Antibody Fv mutations at the ARAP1 interface

The target is human Arf-GAP with Rho-GAP domain, ANK repeat and PH domain-containing protein 1 (ARAP1).

Target sequence (residues cited without a prefix): ASMGDTLSEQQLGDSDIPVIVYRCVDYITQCGLTSEGIYRKCGQTSKTQRLLESLRQDARSVHLKEGEQHVDDVSSALKRFLRDLPDGLFTRAQRLTWLEASEIEDEEEKVSRYRELLVRLPPVNRATVKALISHLYCVQCFSDTNQMNVHNLAIVFGPTLFQTDGQDYKAGRVVEDLINHYVVVF

Starting Fv (heavy chain H: and light chain L:, each numbered sequentially): VH: QVQLQESGPGLVKPSQTLSLTCSFSGFSLSTYGVGVGWIRQPSGKGLEWLAHIYWDDDKYYNPSLKSRLTISKDTSKNQVSLKITSVTAADTAVYFCAHRGWYTGYFDYWGQGTLVTVSS VL: DIQMTQSTSSLSASVGDRVTITCRASQSIRSSLSWYQQKPGKAVKLLIYYASSLESGVPSRFSGSGSGTDYTLTISSLQQEDFATYFCHQDYRLPYTFGQGTKLEIK

Modelled complex:
Amino acid sequence: ASMGDTLSEQQLGDSDIPVIVYRCVDYITQCGLTSEGIYRKCGQTSKTQRLLESLRQDARSVHLKEGEQHVDDVSSALKRFLRDLPDGLFTRAQRLTWLEASEIEDEEEKVSRYRELLVRLPPVNRATVKALISHLYCVQCFSDTNQMNVHNLAIVFGPTLFQTDGQDYKAGRVVEDLINHYVVVF
Amino acid sequence: QVQLQESGPGLVKPSQTLSLTCSFSGFSLSTYGVGVGWIRQPSGKGLEWLAHIYWDDDKYYNPSLKSRLTISKDTSKNQVSLKITSVTAADTAVYFCAHRGWYTGYFDYWGQGTLVTVSS
Amino acid sequence: DIQMTQSTSSLSASVGDRVTITCRASQSIRSSLSWYQQKPGKAVKLLIYYASSLESGVPSRFSGSGSGTDYTLTISSLQQEDFATYFCHQDYRLPYTFGQGTKLEIK
Repeated sequence: ASMGDTLSEQQLGDSDIPVIVYRCVDYITQCGLTSEGIYRKCGQTSKTQRLLESLRQDARSVHLKEGEQHVDDVSSALKRFLRDLPDGLFTRAQRLTWLEASEIEDEEEKVSRYRELLVRLPPVNRATVKALISHLYCVQCFSDTNQMNVHNLAIVFGPTLFQTDGQDYKAGRVVEDLINHYVVVF
Repeated sequence: QVQLQESGPGLVKPSQTLSLTCSFSGFSLSTYGVGVGWIRQPSGKGLEWLAHIYWDDDKYYNPSLKSRLTISKDTSKNQVSLKITSVTAADTAVYFCAHRGWYTGYFDYWGQGTLVTVSS
Repeated sequence: DIQMTQSTSSLSASVGDRVTITCRASQSIRSSLSWYQQKPGKAVKLLIYYASSLESGVPSRFSGSGSGTDYTLTISSLQQEDFATYFCHQDYRLPYTFGQGTKLEIK
């Protein structure tokens, strides 16, 4: 491994967003917003692994080319990077607190709680959450074409970001809430 | 030291198939991330990307020419070949091969080029 | 297809001059641009990649700048060996395309 596996060990761009995350999000924003099933479909295992290996080795040297890299391989590499973070995007220390916040019934109270929890994340984690959720908001804006509405994205990213086996509906609820309330939370 | 050299027939009659070979040294197509591409330049005109091939046999073609192009490699001989079918006068050009990396995208080492003329 | 335009086909200059060559893309190429030098009878040489990164072994008098659709190659103090044709190239989106070239000639 070139940079290590934690979020803080990654090469960072302007705004403290890891370059590996930026490269993937940027490519999908430019080339993948109308791709049917984006993020739900799996890329080819070997191509996803090659891309992820290159990004982990030196993300700044990787420049994705429309027509050469398939959007599903890029989306799979991003999901795998996030799933494999040793401490997770929301951190193990704060995981339960985030999941409990999703159960708050009063919508204004819930939004206020999410804002408070974001401030408590390490800066790189907070910047990465904002960048990712902003991107997912853009993806769902094209849901008539790509078939990925907020609920569909939450099903994919809940387990990915909270590193669960998909049995905890609260993880999906957090992601869905953050997308739905993007403007007021971020 | 990286070197590439193009070889071709020099003169080809219209409707025939143009076959080009790129022989190289200083790198291998068995190496992860290595690719070789073909670019051409008609006399007094700009450069046109034609095709490239990677170490894992992934291939990419210029869509405007794709039906006529075939790229292939022989890793053990350090060679990459390009065939262009049904040639016309528009295919008269200097043909270059060049090294590129899988994710870098630019052509960092080029051959000197070989002139191919399509004439009856 | 992304069209690359070098509006100047020929440029005359003297040794020691500062020279700027421009390249415009028909849409944003997000700095996925390289500059090449071509001399008759010689292999084409990569000068600049990713808009502004200098290739190893290329003299520091060469520099690149720009973003989006507008890019420039600058030679800060022209040398005798710099008289050549210069091409820009986008590697953002297939098919990859080149500018028409700018021939830099001795005044």

All structures here are predicted, and every effect comes from a computed assessment of the interface, not from measurement.

1. Tyrosine in place of L:Leu94, in CDR-L3, is predicted to weaken binding. The leucine lies against Gly67 and Glu68 in a target loop, and its backbone hydrogen-bonds to that of Glu66. The mutant has no reliably modelled binding mode, so it is only an inference that the larger ring crowds this close approach.

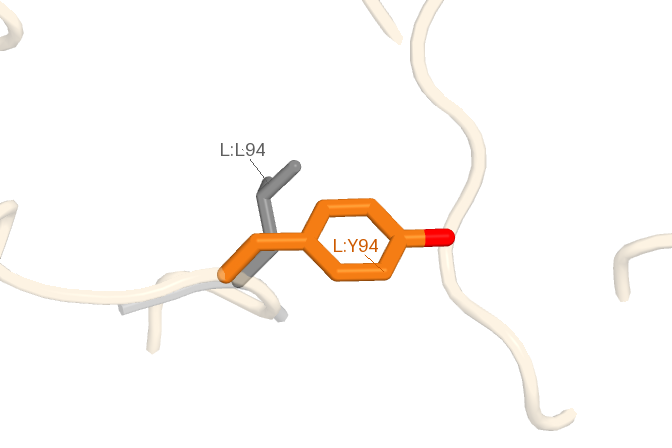
Tyrosine (orange) in place of L:Leu94 (gray), with the old binder laid onto the new pose and no target residue (blue in close-ups) near enough to draw. Only one of the repeated predictions is pictured each time, with dashes for its possible hydrogen bonds; the description keeps to bonds found in a majority of the models.

2. Phenylalanine in place of H:Tyr103 (CDR-H3) and aspartate in place of L:Ser31 (CDR-L1) give a predicted loss. The tyrosine contacts Leu51, Ser54, Val62, Leu64 and Gln69 and shares a backbone hydrogen bond with His63, while the serine has no steady contact. The new complex is too uncertain to show whether the missing hydroxyl or the added charge is responsible.

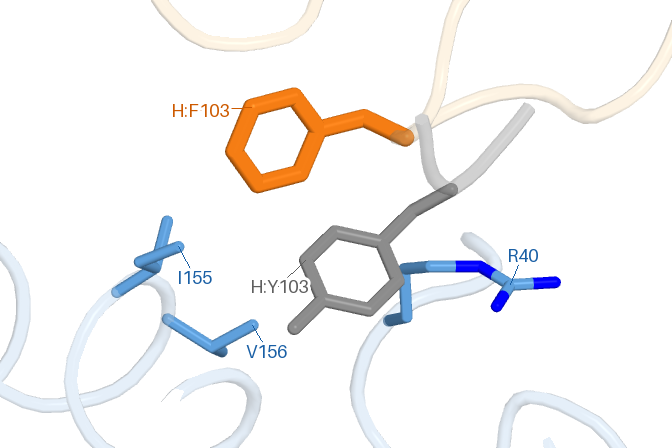
Phenylalanine in place of H:Tyr103, with the old binder laid onto the new pose and target Arg40, Ile155 and Val156 drawn.

3. Serine in place of H:Gly101, in CDR-H3, leaves predicted binding about the same and is not kept. Neither residue steadily touches the target, but the neighbours shift. H:Trp102 meets Ser54 and the H:Thr104 backbone hydrogen-bonds to Lys65, while H:Tyr103 loses Leu51, Leu64 and Gln69. These changes may cancel out.

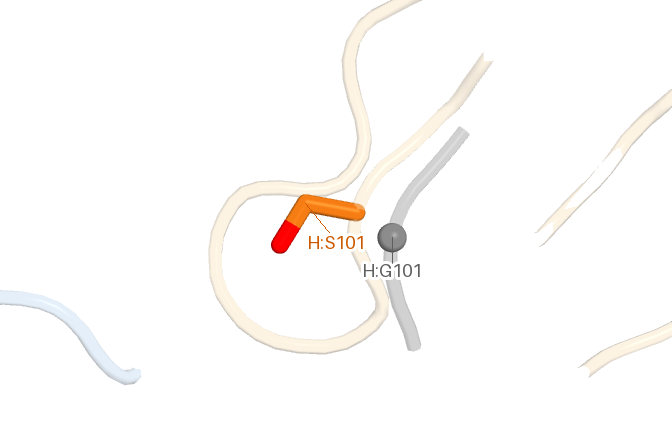
Serine in place of H:Gly101, with no target residue close enough to draw.

4. Methionine in place of H:Tyr103 brings a predicted gain, and this mutant becomes the running best. It keeps the packing with Val62, Leu64 and Gln69 and the backbone bond to His63, while giving up Leu51 and Ser54. A flexible nonpolar chain may settle into this largely hydrophobic patch between helix and loop more easily than a rigid ring, even though it touches less.

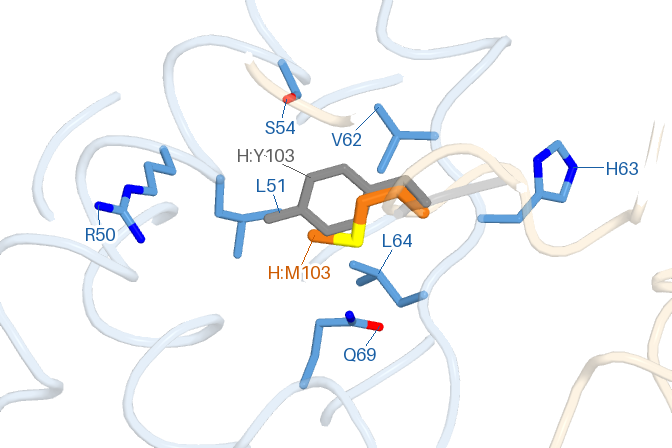
Methionine in place of H:Tyr103, among target residues including Leu51, Val62, His63, Leu64 and Gln69.

5. With glutamate in place of H:Asp58 (CDR-H2) and leucine in place of H:Met103, predicted binding hardly moves, and the running best stands. The longer acid preserves the salt bridge to Lys47, and leucine trades Val62 and Leu64 for Leu51. Nearby, H:Asp56 switches its salt bridge from Arg50 to Lys47, and H:Trp55 loses Arg50. The contacts seem rearranged without net benefit.

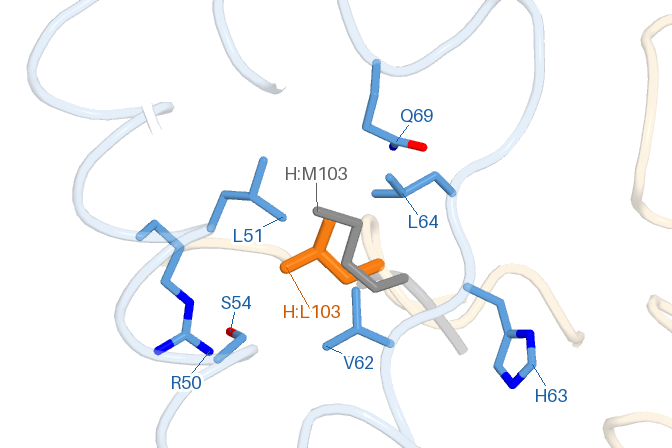
Leucine in place of H:Met103, with target residues including Arg50, Leu51, Val62, Leu64 and Gln69.

6. Asparagine in place of L:Ser34, in CDR-L1, makes no appreciable difference to predicted binding and is not carried forward. Neither side chain has a steady target contact, and the rest of the interface is unchanged.

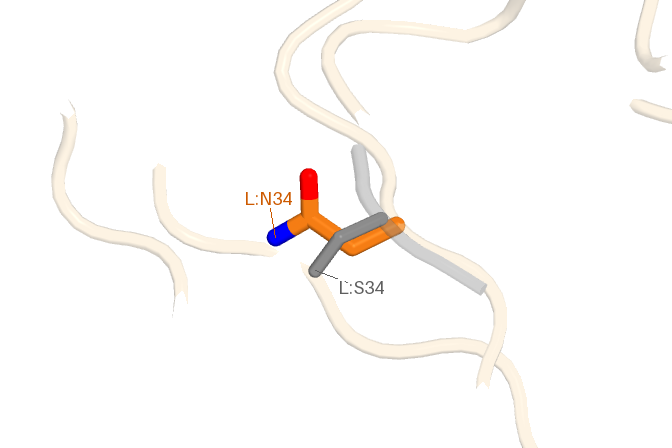
Asparagine in place of L:Ser34, with no target residue within drawing range.

7. Methionine in place of H:Val34 (CDR-H1), leucine in place of H:Met103 and asparagine in place of L:Ser32 (CDR-L1) produce a large predicted gain, making this the running best. Where serine only grazes Lys65, the longer asparagine hydrogen-bonds to it, and the H:Thr104 backbone now does too. Leucine exchanges Leu64 for Leu51 while holding Val62, His63 and Gln69. Neither residue at H:34 steadily contacts the target. Better engagement of Lys65 is a plausible contributor, but no single mutation can be credited.

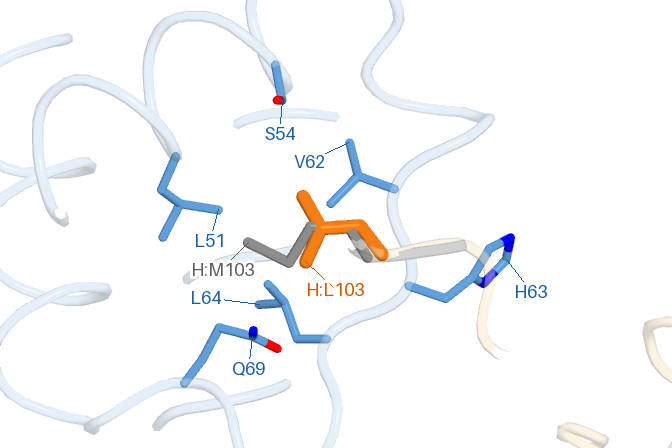
Leucine in place of H:Met103, beside target Leu51, Ser54, Val62, His63, Leu64 and Gln69.

8. Leucine in place of L:Tyr50 (CDR-L2) and phenylalanine in place of L:Asp91 (CDR-L3) are predicted to weaken binding greatly. The tyrosine rests against His63, and the aspartate holds Lys65 by a salt bridge and a backbone hydrogen bond. The mutant cannot be placed with confidence. Replacing a lysine's charge partner with a nonpolar ring is likely costly, though the lost tyrosine may also matter.

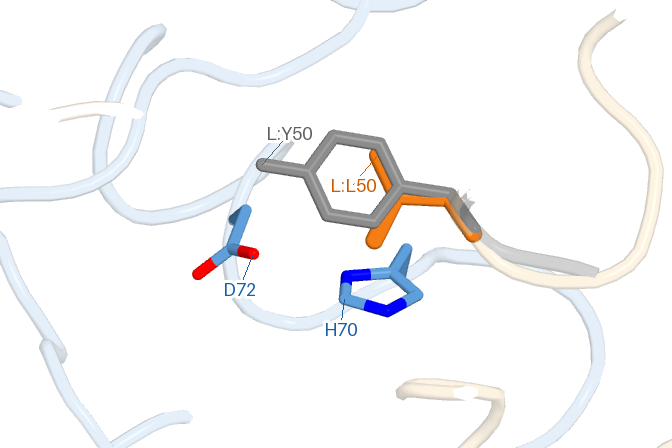
Leucine in place of L:Tyr50, with the old binder overlaid on the new pose and target His70 and Asp72 drawn.

9. Valine in place of H:Met34, isoleucine in place of H:Leu103 and serine in place of L:Asn32 give a large predicted loss, with no dependable pose. The two reversions undo part of mutant 7, including the asparagine that bonds to Lys65. Isoleucine branches closer to the backbone than leucine and might disturb the pairing with His63, but its effect is not isolated.

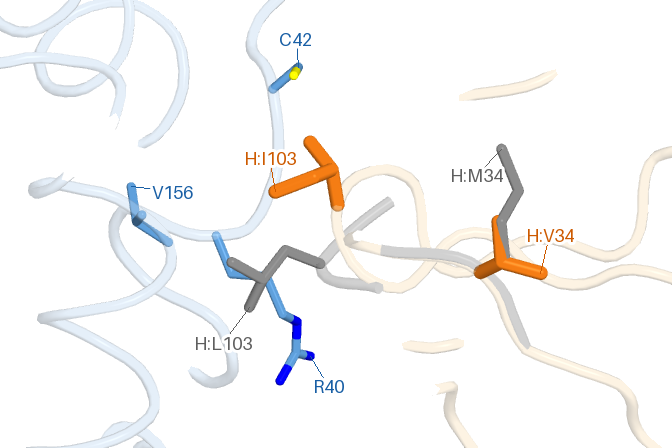
Isoleucine in place of H:Leu103 and valine in place of H:Met34, with the old binder overlaid on the new pose and target Arg40, Cys42 and Val156 drawn.

10. Asparagine in place of L:Ser34, now added to mutant 7, probably weakens predicted binding and is not kept. The position still has no steady target contact, so any effect appears indirect. H:Thr104 releases Lys65, H:Asp56 moves its salt bridge from Arg50 to Lys47, and L:Arg30 trades Gln30 for Tyr22, while H:Tyr60 gains a bond to the Glu68 backbone. These mixed changes offer no clear explanation.

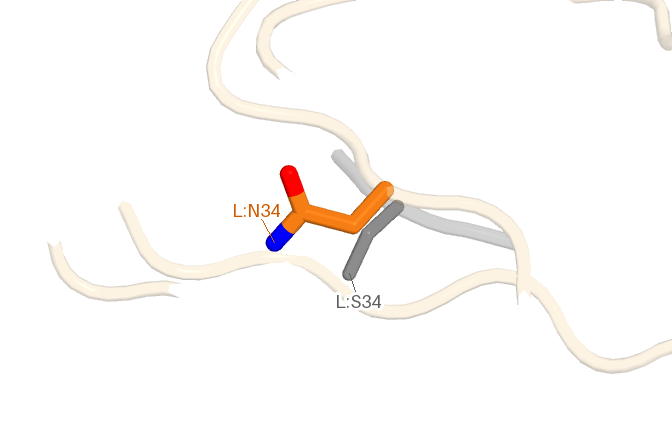
Asparagine in place of L:Ser34, with no target residue near enough to show.

11. Valine in place of H:Met34, asparagine in place of H:Asp56 (CDR-H2) and serine in place of L:Asn32 cause a slight predicted loss. The neutral amide only brushes Arg50, where aspartate forms a salt bridge. The L:32 bond to Lys65 and the H:Asp58 bridge to Lys47 also disappear. The same two reversions occur in mutant 9, so the mild result here casts suspicion on that mutant's isoleucine.

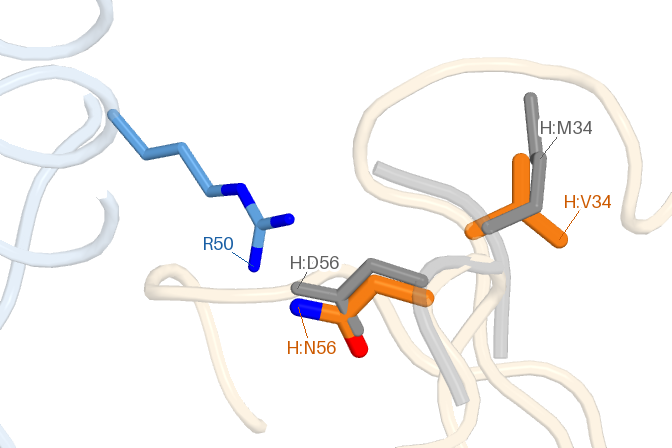
Asparagine in place of H:Asp56 and valine in place of H:Met34, with target Arg50.

12. Valine in place of H:Met34, serine in place of L:Asn32 and asparagine in place of L:Arg93 (CDR-L3) are predicted to weaken binding sharply. L:Asn93 still lies against Glu66 and adds a hydrogen bond to the Gly67 backbone. However, the backbone bonds from L:Asp91 to Lys65 and from L:Leu94 to Glu66 vanish, as does the L:32 bond to Lys65. Comparison with mutant 11 suggests that the arginine helps align CDR-L3 with this acidic stretch of loop.

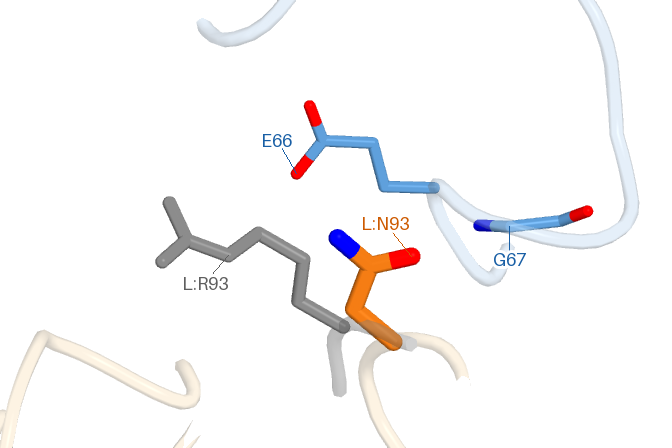
Asparagine in place of L:Arg93, with target Glu66 and Gly67.

13. Asparagine in place of L:Ser34 together with glutamine in place of L:His89 (CDR-L3) is predicted to strengthen binding, and both join the running best. Neither position steadily contacts the target. H:Tyr60 gains a bond to the Glu68 backbone and H:Thr104 loses Lys65, but mutant 10 shows both shifts too, so they do not explain the gain. The glutamine is the only difference from that mutant and may help accommodate the asparagine within the Fv.

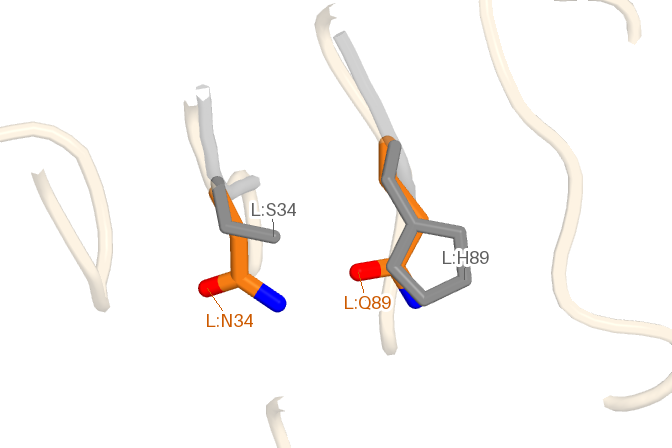
Asparagine in place of L:Ser34 and glutamine in place of L:His89, with no target residue close enough to draw.

14. Phenylalanine in place of H:Trp102 (CDR-H3) and serine in place of L:Asn32 leave predicted binding essentially level, and neither is adopted. The smaller ring still lies against Arg50. The L:32 bond to Lys65 and the H:Leu103 contact with Leu51 are lost, perhaps offset as H:Asp58 bridges to Arg50 and H:Tyr32 meets Glu53.

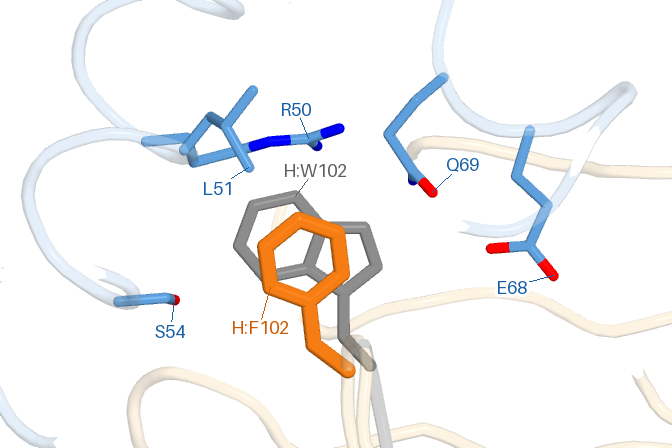
Phenylalanine in place of H:Trp102, with target Arg50, Leu51, Ser54, Glu68 and Gln69.

The overall best is mutant 13, carrying H:Met34, H:Leu103, L:Asn32, L:Asn34 and L:Gln89. It shows a large predicted gain over the start, and its interface is modelled with moderate confidence.

Final Fv: VH: QVQLQESGPGLVKPSQTLSLTCSFSGFSLSTYGMGVGWIRQPSGKGLEWLAHIYWDDDKYYNPSLKSRLTISKDTSKNQVSLKITSVTAADTAVYFCAHRGWLTGYFDYWGQGTLVTVSS VL: DIQMTQSTSSLSASVGDRVTITCRASQSIRSNLNWYQQKPGKAVKLLIYYASSLESGVPSRFSGSGSGTDYTLTISSLQQEDFATYFCQQDYRLPYTFGQGTKLEIK

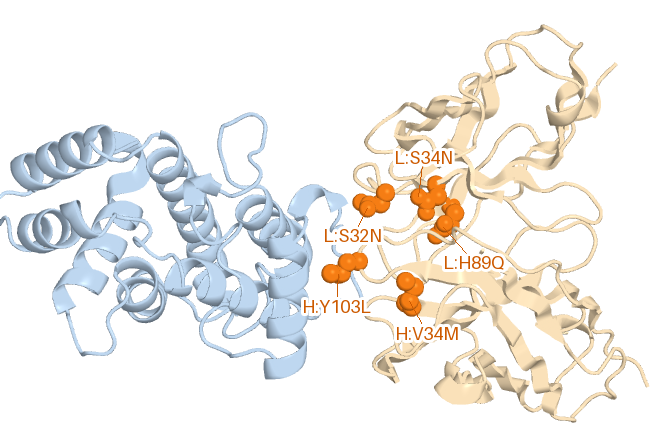
The whole final complex, with the target pale blue, the binder pale orange and the side chains that differ from the start as orange spheres.

The predictions favor a binder that grips the target loop from Val62 to Gln69 and the neighbouring helix. On the loop, L:Asp91 supplies an acid for Lys65, L:Arg93 supplies a base for Glu66, and L:Tyr92 and L:Leu94 pair with the Glu66 backbone. L:Asn32 adds an amide for Lys65, although mutant 14 manages without it. Glu68 is held by H:His52, H:Tyr54, H:Tyr60, H:Arg100 and L:Tyr96, none of which is varied here.

On the helix, the models place acids at H:56 and H:58 against Arg50 and Lys47, and an aromatic ring at H:102 against Arg50. Between helix and loop, they favor methionine or leucine at H:103. Away from the target, L:Asn34 is favored only alongside L:Gln89.

The predictions argue against tyrosine at L:94. On the weaker evidence of combined mutations, they also disfavor isoleucine at H:103, phenylalanine there with aspartate at L:31, leucine at L:50 with phenylalanine at L:91, and asparagine at L:93.